Q: How does a small helical binder grip a surface where greasy valine, isoleucine and leucine side chains lie among arginines and acidic residues? Covering the former means negotiating with the charges around them. The target is a DUF3870 domain-containing protein from Clostridia.

Target sequence: MKGEGTISRTVFLAGHAVLPQGMAAKGLYEHIAIVVEIDKRYGVVIDARCTLVTDLANKVVQDLLRGYCIHDGVEEAIANVIERYHGAAKNAIIAALKDLYREYIKYKNTK

Starting minibinder, 81 residues: PVEAYERRLEELMKPVTTLEEKKAKVEQLEDLFKALNADPDYKEWLEEAKRNGEIKETLQDKGVERFRVLADEIEEMEANQ

Structure prediction before any mutation:
Amino acid sequence: MKGEGTISRTVFLAGHAVLPQGMAAKGLYEHIAIVVEIDKRYGVVIDARCTLVTDLANKVVQDLLRGYCIHDGVEEAIANVIERYHGAAKNAIIAALKDLYREYIKYKNTK
Amino acid sequence: PVEAYERRLEELMKPVTTLEEKKAKVEQLEDLFKALNADPDYKEWLEEAKRNGEIKETLQDKGVERFRVLADEIEEMEANQ
């Protein structure tokens, strides 16, 4: 546990996406978010969550991103989604990852 | 290939005392993360092991915990220089 009063080593960033065509069913699932806790210095993802409904989809996102080195980009994460996740939310997950990377780059550039 | 990754992580878990050694281990952890995240055979093994109830904590989970410890120690040592 970090001592009280020290500067936090991590930042929380989020990537968002709307569900693609055919997934725009009415209700609670029109948007997804991927939220990550990232080490500021090394760009390592400490923890990740997704706002998808199923526990399985959340676990896929967590397994995909825990330990991921986001400073290298999200191309490898996207490739893994394409190969391993064949559910209806696949394209939304990919878009949310791209949006997350944009947020990371914006964060890095606002020193 | 899982056994090789496990041995790499075990070496990274060993305590070290100098700032330079700790920084080297962080770099090696980053390399291990990249290897794990890119290896489809490891991911397939992991999914099977989880399905069978054989593991609850991944090598990435363990690696992230070790990374946090090292990163904290590095920051504290640099602050004292």
């Amino acid at each position: 546990m970090k001592g009280e009063g020290t500067i936090s080593r991590t930042v929380f960033l989020a990537g968002h996406a709307v569900l693609p065509q055919g997934m725009a069913a009415k209700g609670l699932y029109e948007h997804i978010a991927i939220v990550v806790e990232i080490d500021k210095r090394y760009g390592v993802v400490i923890d990740a969550r997704c706002t998808l409904v199923t526990d399985l989809a959340n676990k896929v996102v967590q397994d995909l991103l825990r330990g991921y080195c986001i400073h290298d980009g999200v191309e490898e994460a996207i490739a893994n989604v394409i190969e391993r996740y064949h559910g209806a939310a696949k394209n939304a997950i990919i878009a949310a990852l791209k949006d997350l990377y944009r947020e990371y780059i914006k964060y890095k550039n606002t020193k | 290939p899982v056994e090789a990754y496990e041995r790499r992580l075990e070496e990274l878990m060993k305590p070290v005392t100098t700032l330079e050694e700790k920084k080297a281990k962080v770099e090696q952890l980053e390399d291990l993360f990249k290897a794990l995240n890119a290896d489809p055979d490891y991911k397939e093994w992991l999914e099977e092991a989880k399905r069978n109830g054989e593991i609850k904590e991944t090598l990435q989970d363990k690696g992230v915990e070790r990374f946090r410890v090292l990163a904290d120690e590095i920051e504290e040592m640099e602050a004292n220089q």

A: Each mutant is compared with the parent, meaning the best design so far. All structures and effects described here are model predictions, untested by experiment.

Q: What does p.Lys34Gln/p.Glu44Met do to the binder?

A: It is predicted to bind worse. Lys34, in helix 2, rests on target Cys69 and forms a salt bridge with target Asp72. Glutamine keeps the packing but offers a neutral hydrogen bond in place of the charge pair, a plausible cost. In helix 3, Glu44 only grazes target Arg84, and methionine finds no lasting partner. Binder Asp72 and Glu75 also stop packing against target Arg9.

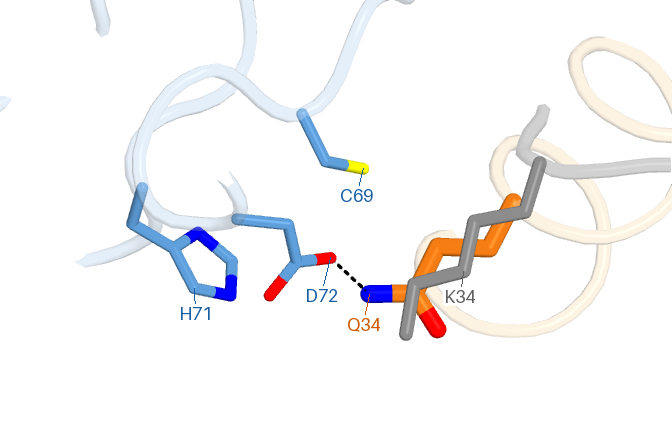
The p.Lys34Gln site with target Cys69, His71 and Asp72, showing the old side chain in gray, the new one in orange and target residues in blue. The close-ups each come from a single predicted structure, whose polar contacts are dashed; the description keeps to bonds found in a majority of the models.

Q: What about p.Lys23Trp/p.Glu78Trp?

A: This mutant is a far poorer predicted binder. In the parent, Lys23 of helix 2 sits near the like charge of target Arg41, while Glu78 of helix 4 pairs with that arginine. With both tryptophans, the binder cannot be placed reliably, so excess bulk and the missing charge pair are only possible causes.

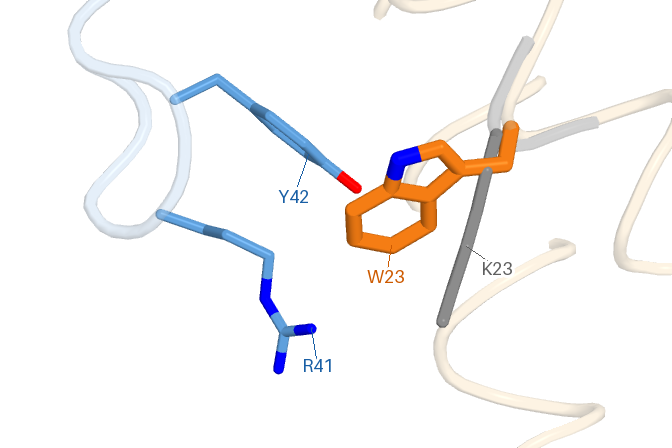
The p.Lys23Trp site beside target Arg41 and Tyr42.

Q: How does p.Phe33Thr/p.Asp72Tyr fare?

A: It is expected to hurt. Phe33, in helix 2, covers target Val44, Gly67 and Cys69, and Asp72, in helix 4, forms a salt bridge with target Arg9. Threonine may be too small to replace the ring, but the mutant's position on the target is uncertain.

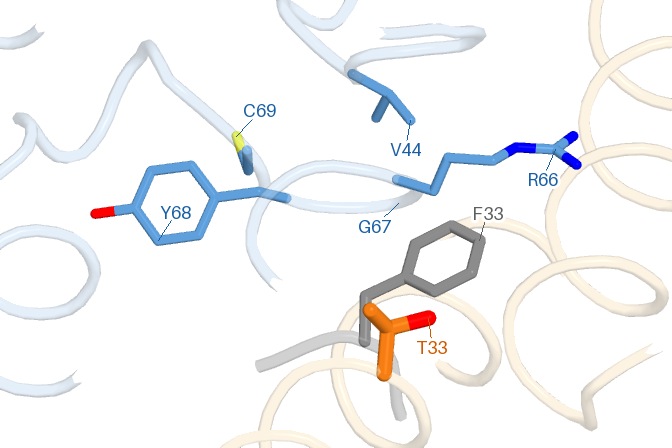
The p.Phe33Thr site with target Val44, Gly67 and Cys69.

Q: And p.Val26Ala/p.Phe33Leu?

A: Predicted binding is far worse. Val26, also in helix 2, leans on target Tyr42. Both replacements stay nonpolar but shrink, which suggests that size and shape matter along this face. No dependable complex emerges to show which mutation matters more.

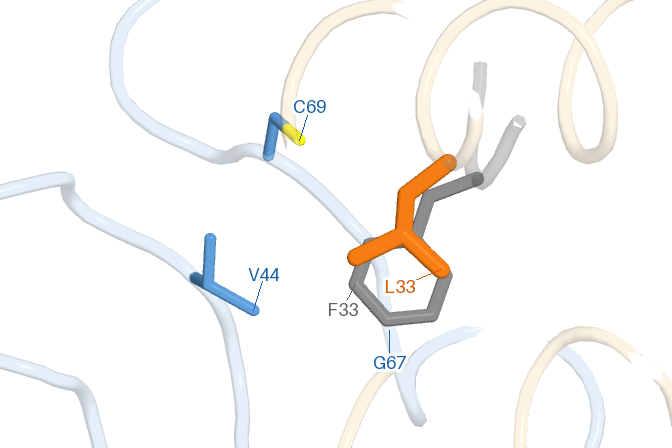
The p.Phe33Leu site against target Val44, Gly67 and Cys69.

Q: What happens with p.Lys23Arg/p.Ala71Thr?

A: It is predicted to bind about as well, and the parent stays. Arg23 keeps a positive charge beside target Arg41. In helix 4, Ala71 touches target Arg9 and makes a backbone hydrogen bond with it; threonine also packs and hydrogen-bonds there, and reaches target Tyr42. Binder Arg68 gains a salt bridge to target Glu37, yet the added contacts bring no net benefit.

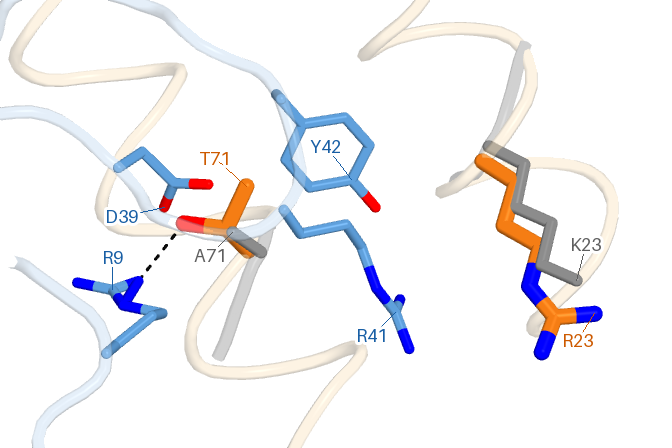
The p.Lys23Arg/p.Ala71Thr sites with target Arg9, Asp39, Arg41 and Tyr42.

Q: What is the effect of p.Lys43Gln/p.Phe67Val?

A: The pair is expected to hurt badly. Lys43, in helix 3, hydrogen-bonds to target Asn80, and Phe67, in helix 4, lies against target Asp39, Tyr42, Val44 and Ile46. Valine probably cannot span that largely nonpolar patch, although there is no trustworthy structure of the mutant complex.

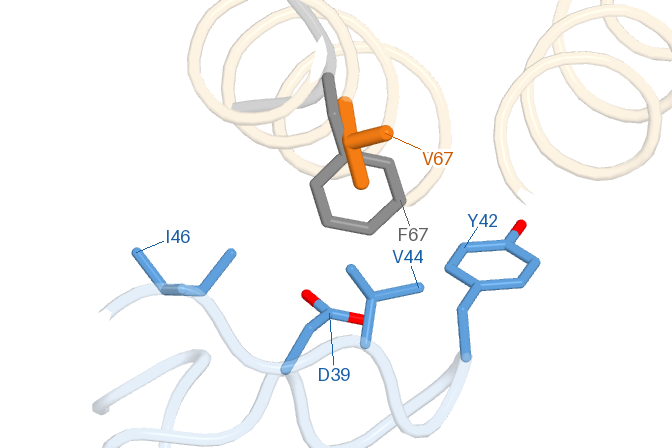
The p.Phe67Val site among target Asp39, Tyr42, Val44 and Ile46.

Q: What about p.Asp72Ser/p.Glu73Gln?

A: This is a better predicted binder, and it becomes the parent. Binder Asp72 packs and pairs with target Arg9, whereas serine hardly reaches it. Neither glutamate nor glutamine at neighboring position 73 holds a target contact, and binder Ala71 loses its backbone hydrogen bond to Arg9. Helix 4 sheds negative charge, but the contacts do not explain the gain.

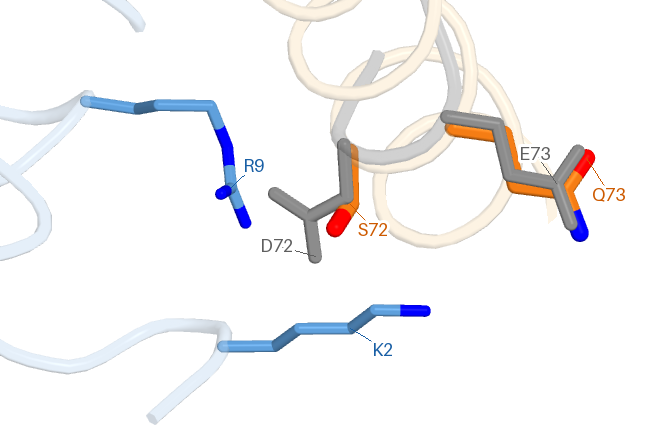
The p.Asp72Ser/p.Glu73Gln sites with target Lys2 and Arg9.

Q: How does p.Lys23Asp/p.Pro40Asn compare?

A: It is predicted to bind worse. Asp23 removes the like charge near target Arg41 but only brushes that residue and Tyr42. In helix 3, Pro40 skims target Glu83, while asparagine hydrogen-bonds to it, and binder Arg68 pairs with target Glu37. These changes look favorable, leaving the decline unexplained.

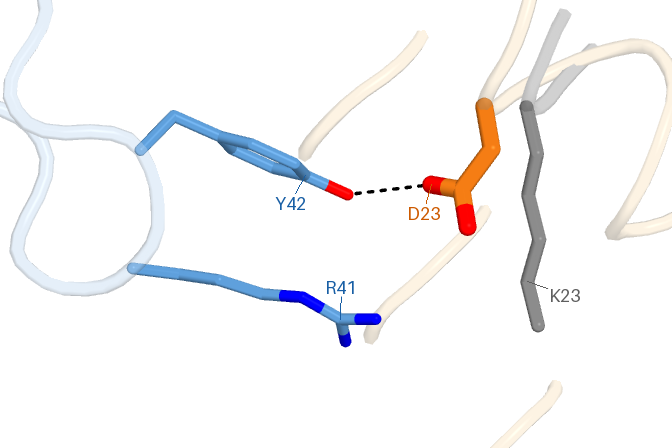
The p.Lys23Asp site near target Arg41 and Tyr42.

Q: And p.Glu30Met/p.Lys43Arg?

A: The mutant is predicted to bind far better, and both mutations carry forward. In helix 2, Glu30 touches target Cys69, whereas methionine settles on target Tyr42 and Val44, a surface that should suit a flexible nonpolar chain. Lys43 makes only glancing contacts in this parent; arginine lies along target Asn80 and Arg84, despite the latter's like charge. Improved packing at either position could account for the gain.

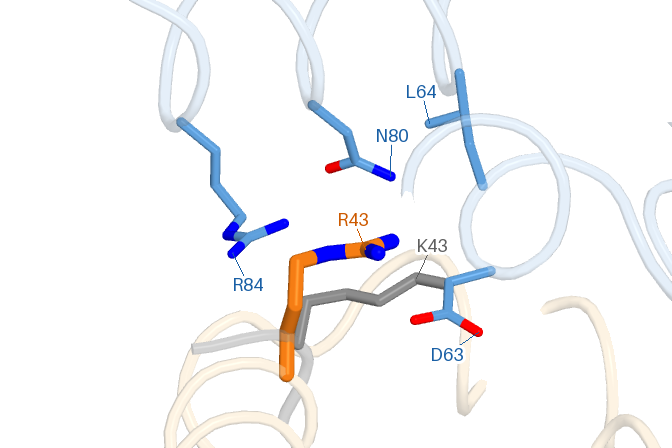
The p.Lys43Arg site with target Asp63, Leu64, Asn80 and Arg84.

Q: What does p.Arg43Phe/p.Arg68Asn do?

A: It is expected to help, and this mutant takes over as parent. Phe43 keeps the packing against target Asn80 and Arg84, adds target Leu64 and removes the like charge. In helix 4, Asn68 retains arginine's contact with target Ile46 and adds a hydrogen bond to target Arg9. Binder Ala71 gains packing on Arg9, while binder Glu75 loses its salt bridge there. Neutral side chains may sit more comfortably near these target arginines, though neither mutation can be credited alone.

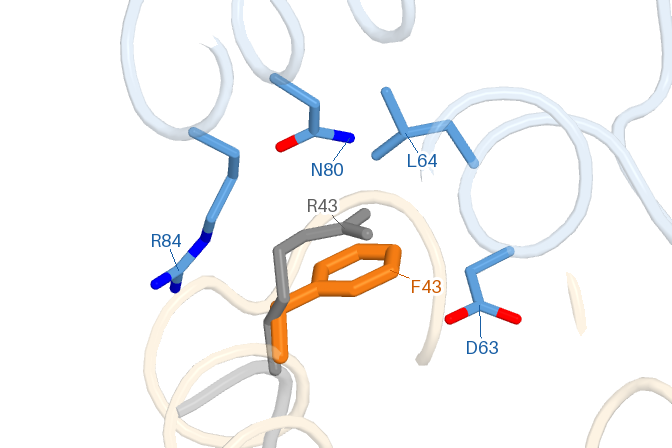
The p.Arg43Phe site with target Asp63, Leu64, Asn80 and Arg84.

Q: What comes of p.Phe43Asn/p.Phe67Ala?

A: A far poorer predicted binder results, with no reliable placement. The mutations remove the ring on target Leu64 and the ring on target Tyr42, Val44 and Ile46. The smaller replacements presumably leave those surfaces poorly covered.

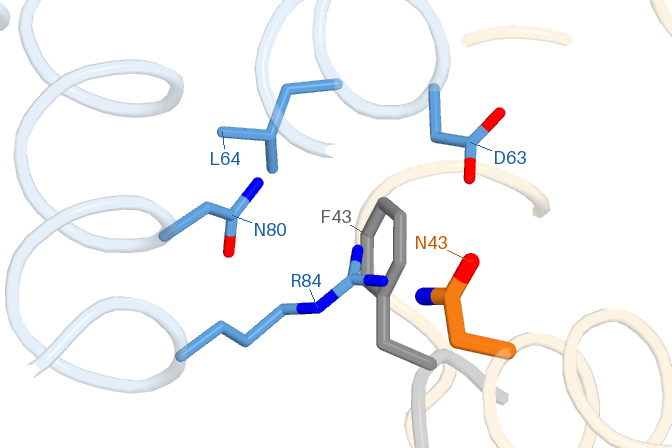
The p.Phe43Asn site near target Leu64, Asn80 and Arg84.

Q: How about p.Val64His/p.Glu75Tyr?

A: It is predicted to bind much worse. In the parent's helix 4, Val64 nestles against target Ile46 and Arg66, and Glu75 touches target Arg9. Either new ring might fit poorly, but the modelled complex is too uncertain to say.

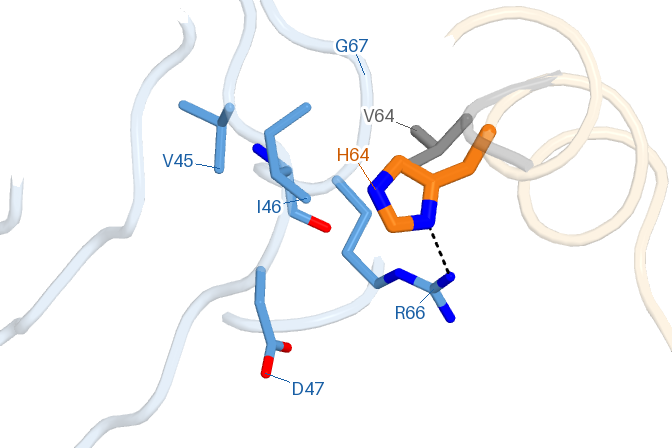
The p.Val64His site with target Val45, Ile46 and Arg66.

Q: And p.Val64Phe/p.Asn68Asp?

A: These mutations are expected to hurt greatly. Phe64 keeps target Ile46 but loses target Arg66. Asp68 turns the hydrogen bond with target Arg9 into a salt bridge but leaves Ile46. Packing also disappears between binder Phe43 and target Asn80, and between binder Glu75 and Arg9. The binder may be seated less well, at a cost the new charge pair cannot repay.

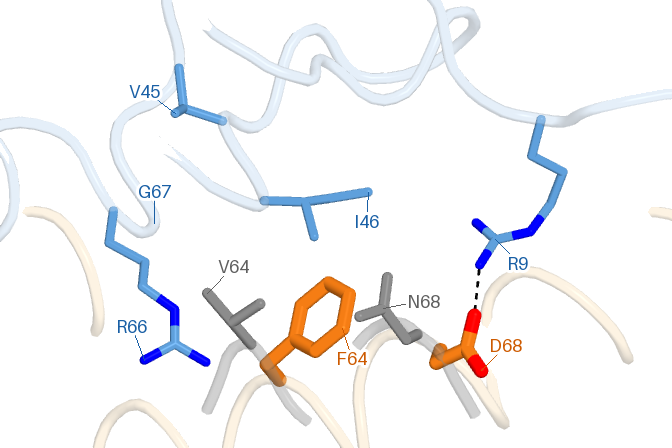
The p.Val64Phe/p.Asn68Asp sites with target Arg9, Ile46 and Arg66.

Q: What happens with p.Asn37Val/p.Val64Gln?

A: This is a much poorer predicted binder. In helix 2, Val37 preserves asparagine's contact with target Tyr68 and the backbone hydrogen bond to target Asn80, and adds target Glu76. Gln64 holds target Ile46 but loses Arg66. Binder Met30 gains target Cys69, and binder Phe43 and Gln60 reach target Asp63. However, Phe43 leaves Asn80, and binder Asn68 and Glu75 lose contacts with target Arg9. The resemblance to the Phe64 mutant suggests that larger residues at position 64 disturb the fit.

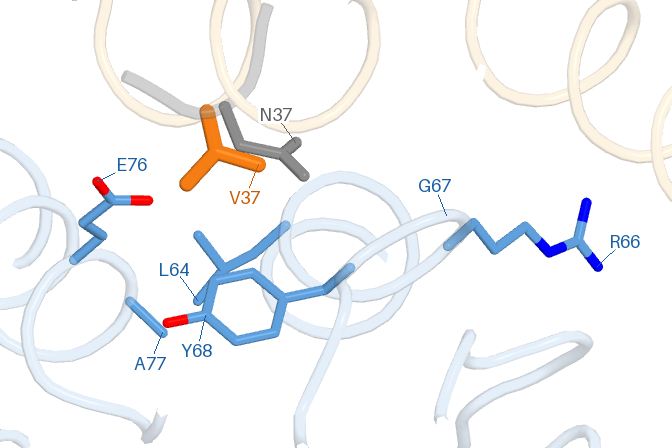
The p.Asn37Val site with target Gly67, Tyr68 and Glu76.

Q: What about p.Asn37Asp/p.Phe43Lys?

A: It is predicted to bind worse. Asp37 only skims target Tyr68 and Asn80, losing asparagine's firmer contacts. Lys43 hydrogen-bonds to Asn80 and pairs with target Glu83, but gives up the ring's packing on target Leu64, Asn80 and Arg84. Such polar links compete with water and may be worth less than the lost packing.

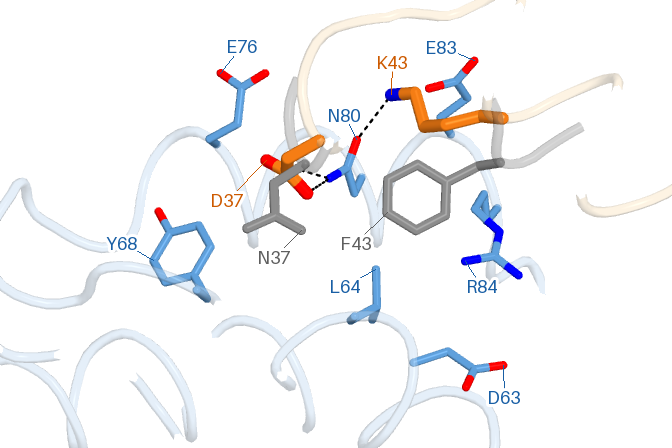
The p.Asn37Asp/p.Phe43Lys sites with target Leu64, Tyr68, Asn80 and Glu83.

Q: How does p.Leu46Ile/p.Asp61Tyr fare?

A: Predicted binding is essentially unchanged, so the parent stays. In helix 3, Ile46 rests against target Asp63, which leucine scarcely reaches. In helix 4, Tyr61 gives up aspartate's salt bridge to target Arg66 and finds no steady replacement. Among other shifts, binder Glu44 pairs with target Arg84, while binder Glu47 approaches the like charge of Asp63. Gains and losses may cancel.

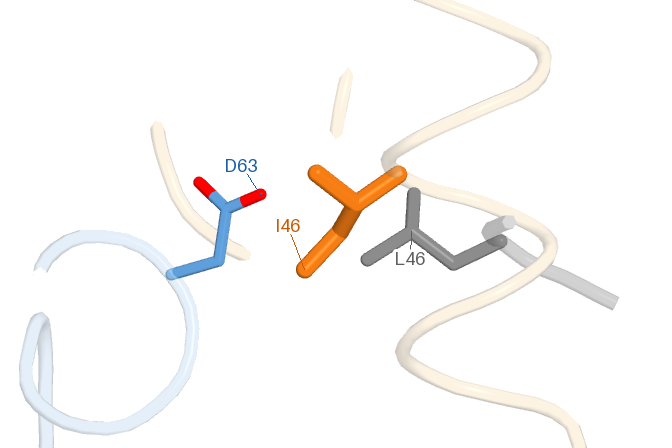
The p.Leu46Ile site beside target Asp63.

Q: What does p.Phe67Ser/p.Ile74Val do?

A: It is expected to hurt severely. Ser67 keeps none of the ring's contacts with target Asp39, Tyr42, Val44 and Ile46, and binder Phe43 slips off target Leu64. Binder Asn37 gains a hydrogen bond to the backbone of target Gly67, apparently little compensation. Position 74, in helix 4, only grazes the target with either side chain, so the missing ring is the likelier cause.

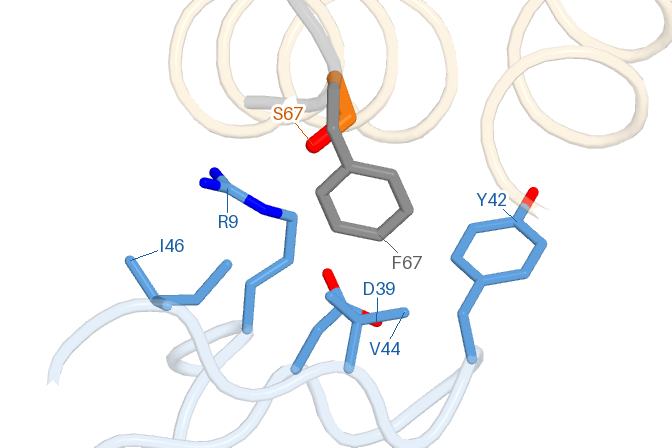
The p.Phe67Ser site with target Asp39, Tyr42, Val44 and Ile46.

Q: Which design is best overall?

A: The one carrying p.Glu30Met/p.Lys43Phe/p.Arg68Asn/p.Asp72Ser/p.Glu73Gln. It is a far better predicted binder than the starting design, and its interface is modelled with confidence.

Final sequence: PVEAYERRLEELMKPVTTLEEKKAKVEQLMDLFKALNADPDYFEWLEEAKRNGEIKETLQDKGVERFNVLASQIEEMEANQ

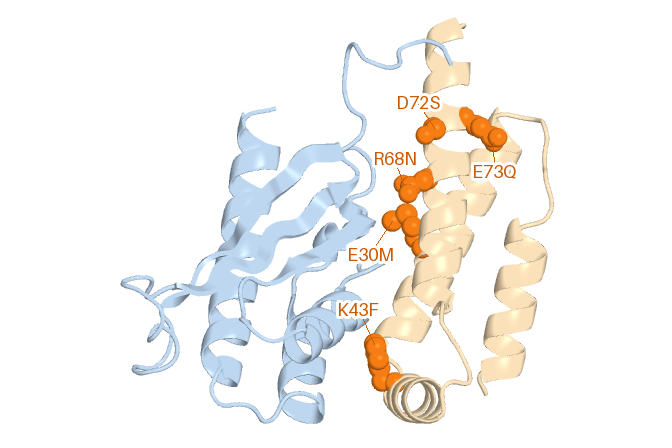
The whole final complex, with the target in pale blue, the binder in pale orange and side chains that differ from the start as orange spheres.

Q: What does this target want from a binder?

A: The predictions favor nonpolar cover over target Tyr42, Val44 and Ile46, supplied by binder Val26, Met30, the aromatic Phe67 and a compact Val64. They also favor rings at binder position 33, against target Gly67, and position 43, against target Leu64, Asn80 and Arg84. Around these, binder Asn37 and Asn68 hydrogen-bond to target Asn80 and Arg9, while binder Glu47, Lys50, Asp61 and Glu78 pair with target Arg84, Asp63, Arg66 and Arg41, respectively.

Because the mutations come in pairs, individual preferences remain inferences. Still, the predictions argue against shrinking the binder's interface phenylalanines, enlarging its Val64, placing tryptophans at both 23 and 78, or giving up close packing to gain a salt bridge.